# A nanobody against a Ferrimonas HU protein

The target, an HU family DNA-binding protein from Ferrimonas: MNRTQLIKRMAQLSDLPQTTCKATLTQLEAVICKALHEGETVYLPKLGVFEIRHHLPRSGRNPQTGAEIQIPLRTVAAFKPASQLKQAVSG

The starting nanobody: QVQLQESGGGLVQAGGSLRLSCAASGRTDSILLMGWFRQAPGKEREFVAAVQWRTGTTYNADSVKGRFTISRDNAKNTVSLQMNSLKPEDTAVYYCAAVDRNKLPYGGVHYWGQGTQVTVSS

Backbone model:
Amino acid sequence: MNRTQLIKRMAQLSDLPQTTCKATLTQLEAVICKALHEGETVYLPKLGVFEIRHHLPRSGRNPQTGAEIQIPLRTVAAFKPASQLKQAVSG
Amino acid sequence: QVQLQESGGGLVQAGGSLRLSCAASGRTDSILLMGWFRQAPGKEREFVAAVQWRTGTTYNADSVKGRFTISRDNAKNTVSLQMNSLKPEDTAVYYCAAVDRNKLPYGGVHYWGQGTQVTVSS
Repeated sequence: MNRTQLIKRMAQLSDLPQTTCKATLTQLEAVICKALHEGETVYLPKLGVFEIRHHLPRSGRNPQTGAEIQIPLRTVAAFKPASQLKQAVSG
Repeated sequence: QVQLQESGGGLVQAGGSLRLSCAASGRTDSILLMGWFRQAPGKEREFVAAVQWRTGTTYNADSVKGRFTISRDNAKNTVSLQMNSLKPEDTAVYYCAAVDRNKLPYGGVHYWGQGTQVTVSS
């Protein structure tokens, strides 16, 4: 299911125009992106949490030489699924 | 630019405590994450602790969990590191570090302080 099909499904289920569903979804996407840029967390209780994660620096090893290498701190966008969403996959 | 200034280092006996502080100045509104690294003589700089500025989420290296507590004061643009139950292995130069959200996704730490010496004697 792509974005266009999702919008059609939303419109079908809500009895709203596709243009209304498209606009709302576009703003939801923009709000999430801006919030994460500012370091905020976005909670959607039935789906999960959009957040920033900081992957801590660590040492690794070059498998060819055995030399120690440094893996730097990385900051990434992440999604933590809610238990309801995880259960949907199972059921 | 952001400037970071550490304070609170010194000499302490094993089992003792110290509190480090780091003040940020300049264009500080873009700070996303602020925290501490340390470097012992002959070793590489290692992560100690950090706090995400907006949410207050904290991160700690395993070697200091339960002994070190990071905290922030957003009004003063400072972070503090409360170091308890200090061991000789904690002896290092402690560096304040910050991540700038406007420089993501590139790089890790974007700003460093000059460092403050912590020495833990037996």

The site spans the target's helical H37 and E38, the loop from G39 to T41, and strand and loop residues from I52 to P57 and Q70 to T75. Numbering is sequential along each chain, without an antibody scheme.

All structures and outcomes are computed, with effects derived by comparing predicted interfaces rather than by measurement. Each variant is judged against the baseline, the best design so far. Mutations always belong to the binder.

## R54H+G108R

R54, in CDR2, lies against target G39 and forms salt bridges with E38 and E40; G108, in CDR3, grazes target L73. This variant is predicted to bind more loosely than the starting design. It has no reliable pose, but arginine may crowd a spot suited to glycine.

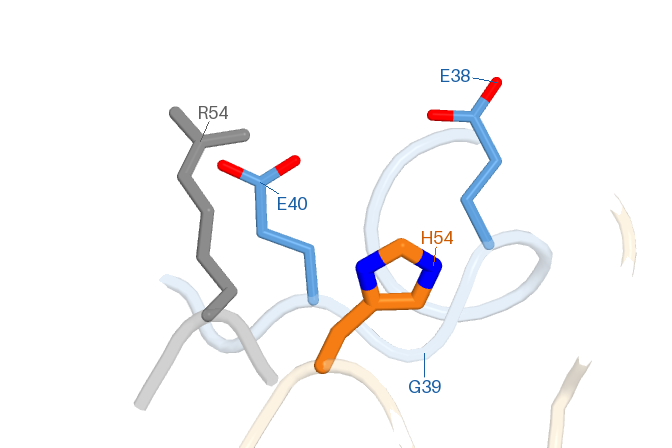
R54H beside target E38, G39 and E40, with the old side chain gray, the new orange and the target blue. Here and below, any dashes link polar atoms that lie close in one sampled model; the text counts only contacts that most of the models share.

## L33Q+R54N

L33, in CDR1, rests on target H54 and L73, while R54 meets the glutamates. Once both are replaced, the predicted interaction is undermined. The placement is uncertain; a polar amide may suit L73 less than leucine does.

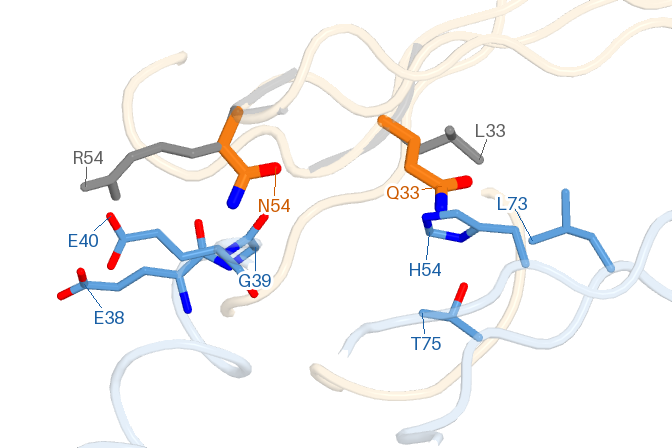
R54N and L33Q on the baseline pose, near target E38, E40, H54 and L73.

## L32S+R54I+Y59F

L32 touches target I52 and H54, and CDR2's Y59 also leans on H54. Changing both along with R54 worsens predicted affinity. No convincing complex emerges, though serine plausibly offers I52 too little nonpolar surface.

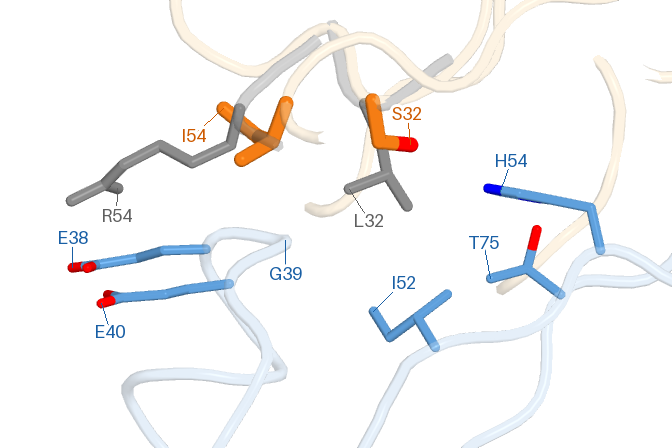
R54I and L32S near target E38, E40, I52 and H54.

## Y59L+G108L

Consider leucine for both Y59, against target H54, and G108, beside target L73. Predicted affinity falls below the baseline. With the pose unresolved, either the missing ring or the added bulk could be responsible.

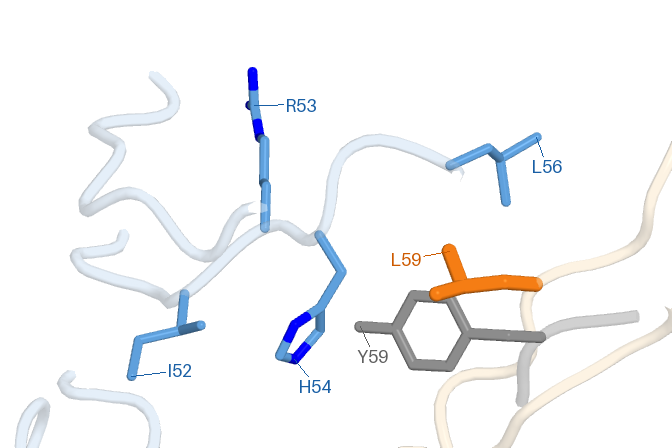
Y59L near target I52, R53, H54 and L56.

## Q52Y+G107I

Q52, in CDR2, hydrogen-bonds to target H54 and the backbone of G39, while G107 skims target L73. The resulting variant is a looser binder in the prediction. Its geometry is uncertain, but tyrosine probably cannot reproduce the amide's bonds.

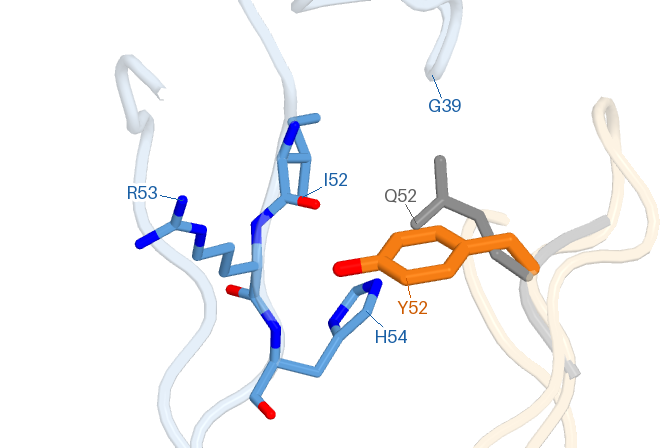
Q52Y on the baseline pose, near target G39, I52 and H54.

## R54D+R101F

R54 pairs with the target's glutamates, and CDR3's R101 lies along target H37 and E38. With these mutations, the modelled interaction weakens. No dependable pose results; losing two positive charges and adding a negative one likely suits this acidic patch poorly.

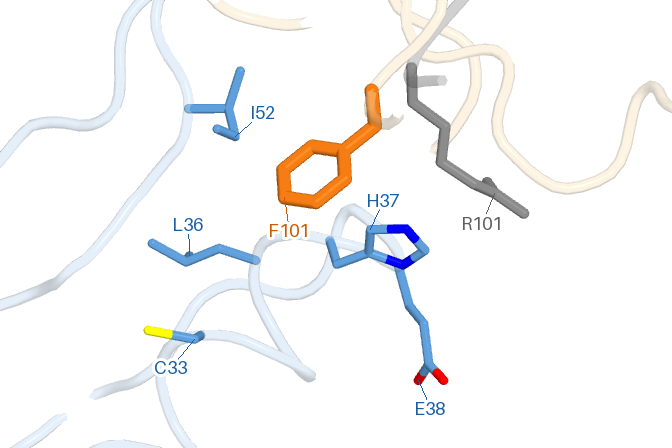
R101F near target L36, H37 and E38.

## Y59R+L104F

Y59 contacts target H54, and CDR3's L104 contacts target T75. Expected affinity worsens on replacing them. The model cannot place the variant confidently, though arginine may be a poor substitute for a ring against histidine.

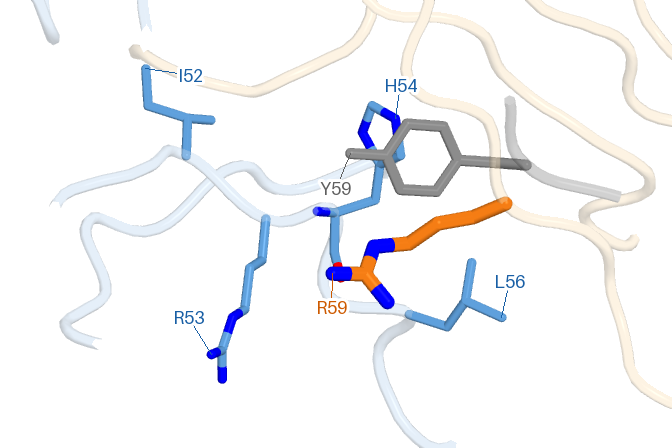
Y59R near target I52, R53, H54 and L56.

## R54D+N102Y

Take aspartate in place of salt-bridging R54, and tyrosine for N102, which hydrogen-bonds to target H37. Predicted affinity is lowered. The pose is unclear, but aspartate could repel the glutamates, and tyrosine may overshoot H37.

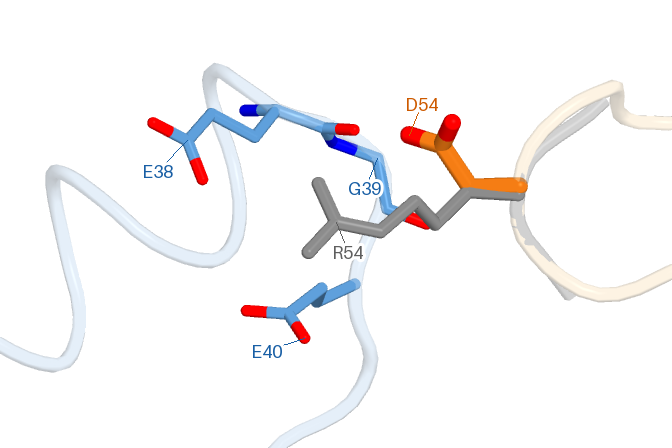
R54D on the baseline pose, near target E38, G39 and E40.

## L33G+Y59Q+L104N

L33 and Y59 both meet target H54, and L104 meets target T75. This variant is computed to bind less tightly and has no settled position. Removing two contacts around H54 could explain that, although the three mutations cannot be separated.

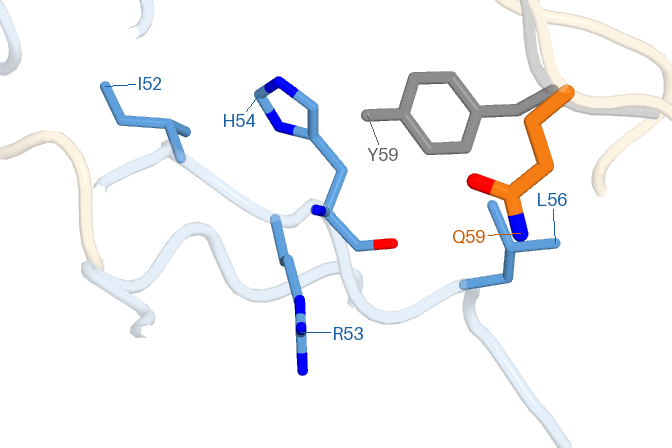
Y59Q on the baseline pose, near target H54 and L56.

## Q52I+R54I

Q52 and R54 make polar contacts around target G39. Once both become isoleucine, the predicted interaction suffers. No trustworthy pose appears; one likely cost is that isoleucine cannot supply Q52's side-chain hydrogen bonds.

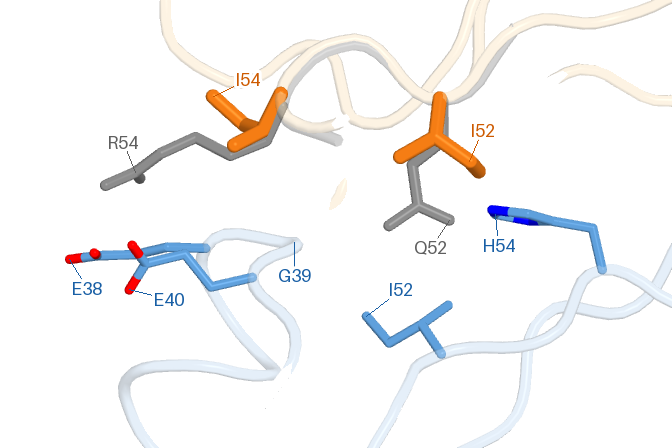
R54I and Q52I on the baseline pose, near target G39, E40 and H54.

## T55N+V99L+R101T

T55 brushes target G39 to T41, V99 brushes L73 and T75, and R101 lies on H37 and E38. Predicted affinity for this variant is worse. Its placement is doubtful, but short, neutral threonine may serve E38 poorly.

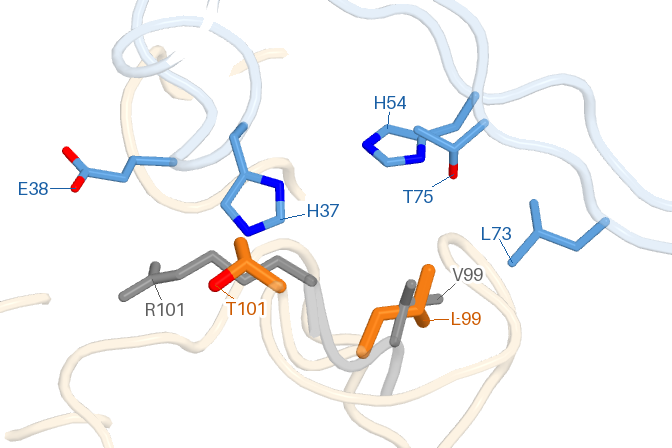
R101T and V99L near target H37, E38, L73 and T75.

## L33E+Y59S

Consider glutamate and serine for L33 and Y59, both partners of target H54. Expected affinity drops, and the starting design remains the baseline. Without a credible pose, lost packing and a charge beside target L73 are only suspected causes.

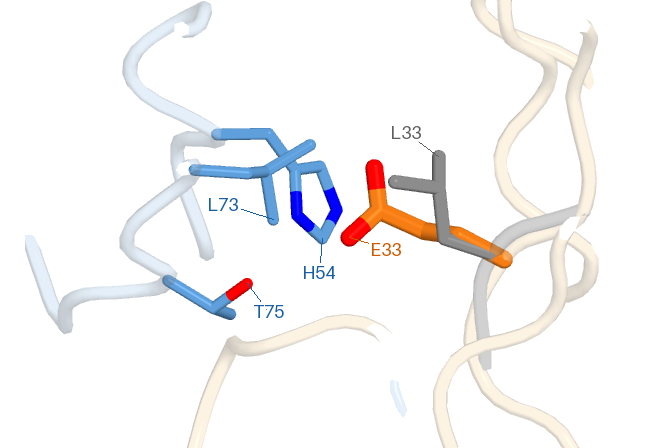
L33E on the baseline pose, near target H54, L73 and T75.

## T55A+R101K

T55 lightly touches target G39 to T41, and R101 rests against H37 and E38. The resulting variant is predicted to bind more tightly and becomes the baseline.

K101 forms a salt bridge with target E38, while R54 loses its own and keeps the one with E40. A55 still grazes the loop. Binder Q52 trades its earlier hydrogen bonds for one to the target's I52 backbone and now rests on H54, whose backbone gains a bond from binder Y59. This rearrangement along the strand may explain the gain, but neither mutation can be credited alone.

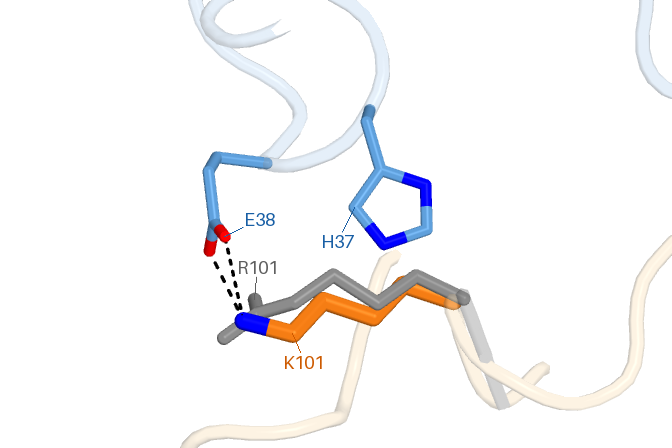
R101K beside target H37 and E38.

## R54Q+Y59K+G108R

R54 pairs with target E40, and G108 grazes L73. Y59 now touches target H54 and L56 and bonds to the H54 backbone. Once all three change, the predicted interaction is severely undermined. The pose is unreliable; losing tyrosine's fit or crowding L73 could each contribute.

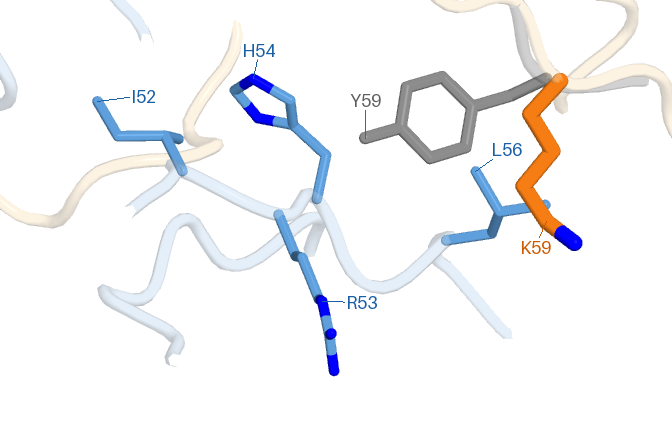
Y59K on the baseline pose, near target H54 and L56.

## L33R+A55Y

L33 sits against target H54 and L73, while A55 skims G39 and T41. Predicted affinity worsens sharply with these mutations. No confident arrangement is found, and both larger side chains may be hard to accommodate.

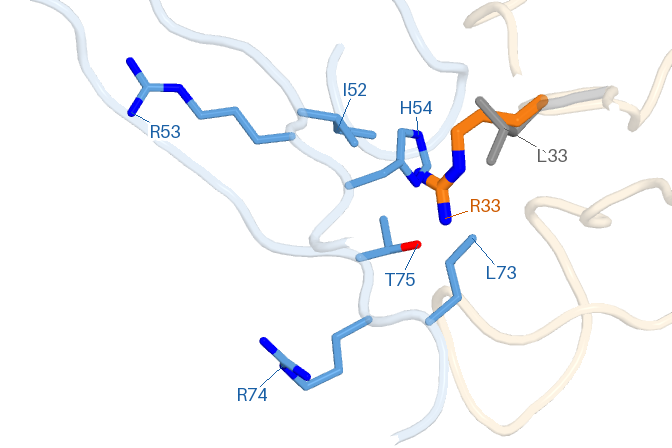
L33R on the baseline pose, near target H54, L73 and R74.

## Y59D+K101G

Take aspartate for Y59, on target H54 and L56, and glycine for K101, paired with E38. Modelled affinity falls far below the baseline. The binder's position is undetermined, but giving up both the ring and the salt bridge probably weakens separate anchors.

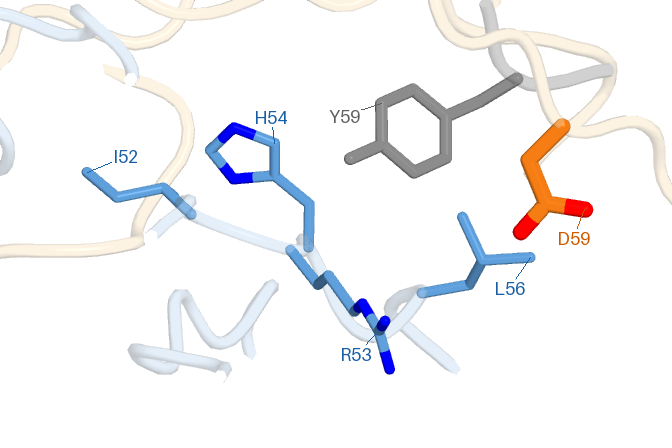
Y59D near target I52, R53, H54 and L56.

## W53R+R54L+N102D

W53 has no consistent target contact, R54 lies on target G39 and pairs with E40, and N102 bonds to H37. This variant is a tighter binder in the prediction, and all three mutations are carried forward.

Binder R53 just reaches target E38, L54 rests on G39, D102 keeps the H37 bond, and K101 gains contact with H37. A salt bridge from position 54 is therefore dispensable in this setting. The new arginine may compensate by keeping positive charge near the glutamates, though its contact is faint.

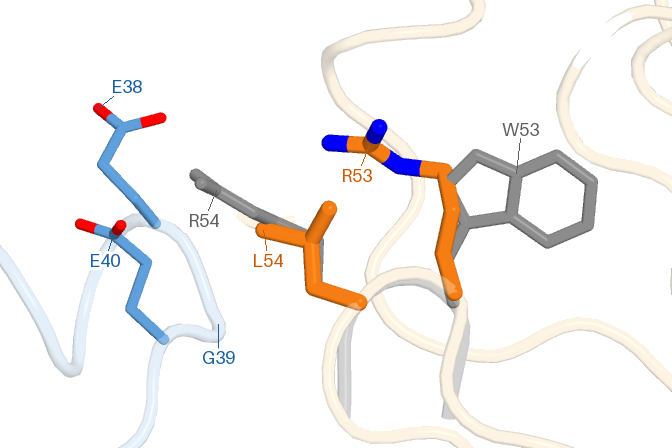
R54L and W53R near target E38, G39 and E40.

## Q52I+L104P

Q52 bonds to the target's I52 backbone and leans on H54; L104 touches target T75. After these mutations, the computed interaction is much weaker, with no secure pose. Isoleucine cannot make glutamine's bond, and proline may distort CDR3.

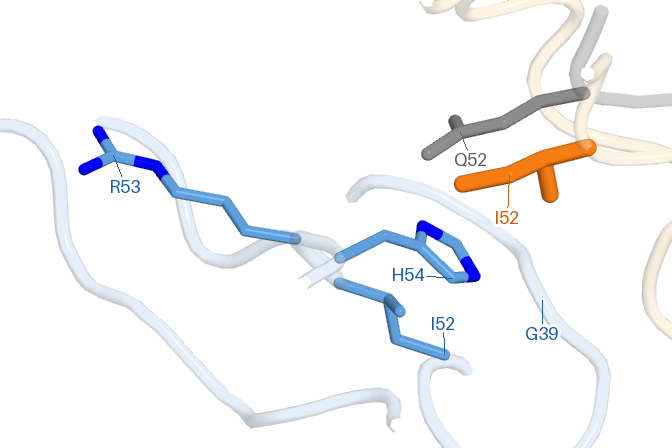
Q52I near target G39, I52, R53 and H54.

## L104N+Y106E

L104 lies against target T75, whereas Y106 has no lasting contact. Predicted affinity improves, and this variant becomes the baseline.

N104 makes no persistent contact, and E106 only brushes target P72, L73 and R74. New hydrogen bonds join the K101 backbone to target H37, and the P105 backbone to that of target T75. The gain may come from CDR3 settling along the strand, perhaps helped by glutamate's attraction to R74. L104N also appeared in a weaker variant, so its own contribution is unknown.

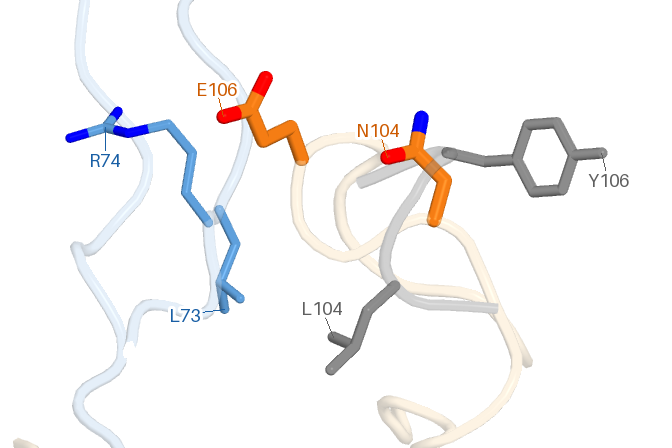
Y106E and L104N near target L73 and R74, with the old binder laid onto the new pose.

## The final design

The best design carries W53R+R54L+T55A+R101K+N102D+L104N+Y106E. It is predicted to bind far better than the start, and its modelled interface is moderately confident.

Its sequence: QVQLQESGGGLVQAGGSLRLSCAASGRTDSILLMGWFRQAPGKEREFVAAVQRLAGTTYNADSVKGRFTISRDNAKNTVSLQMNSLKPEDTAVYYCAAVDKDKNPEGGVHYWGQGTQVTVSS

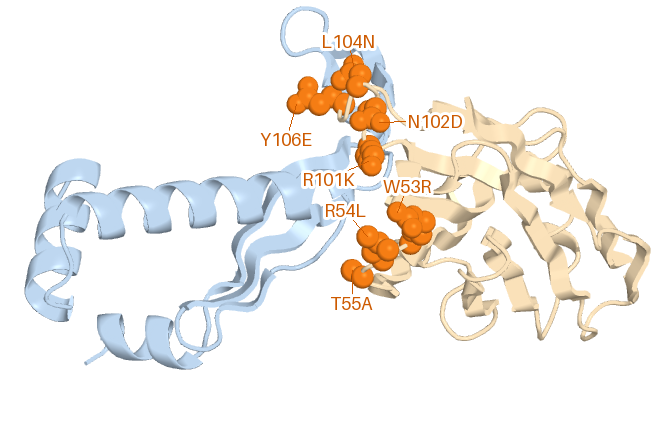
The final complex, with the target pale blue, the binder pale orange and mutated side chains as orange spheres.

## What the target wants

At the target's helix, the predictions favor a long cation at binder position 101, such as lysine pairing with E38, and a short hydrogen-bonding residue at 102 for H37. Leucine at 54 can cover target G39 and E40, at least with arginine at 53 and alanine at 55.

Along the target's I52 to P57, they favor binder Q52 and Y59 bonding to the backbone, with nonpolar support from L32, L33, F37 and F47. Binder E44 bonds to target Q70. Near target L73 and T75, the binder's P105 and G108 form backbone-to-backbone bonds, and position 104 need not be hydrophobic.

The predictions discourage replacing L33, Q52 or Y59, enlarging G107 or G108, removing the charge at 101, and putting aspartate at 54. Because every variant combines mutations, these preferences are inferred rather than established for single positions.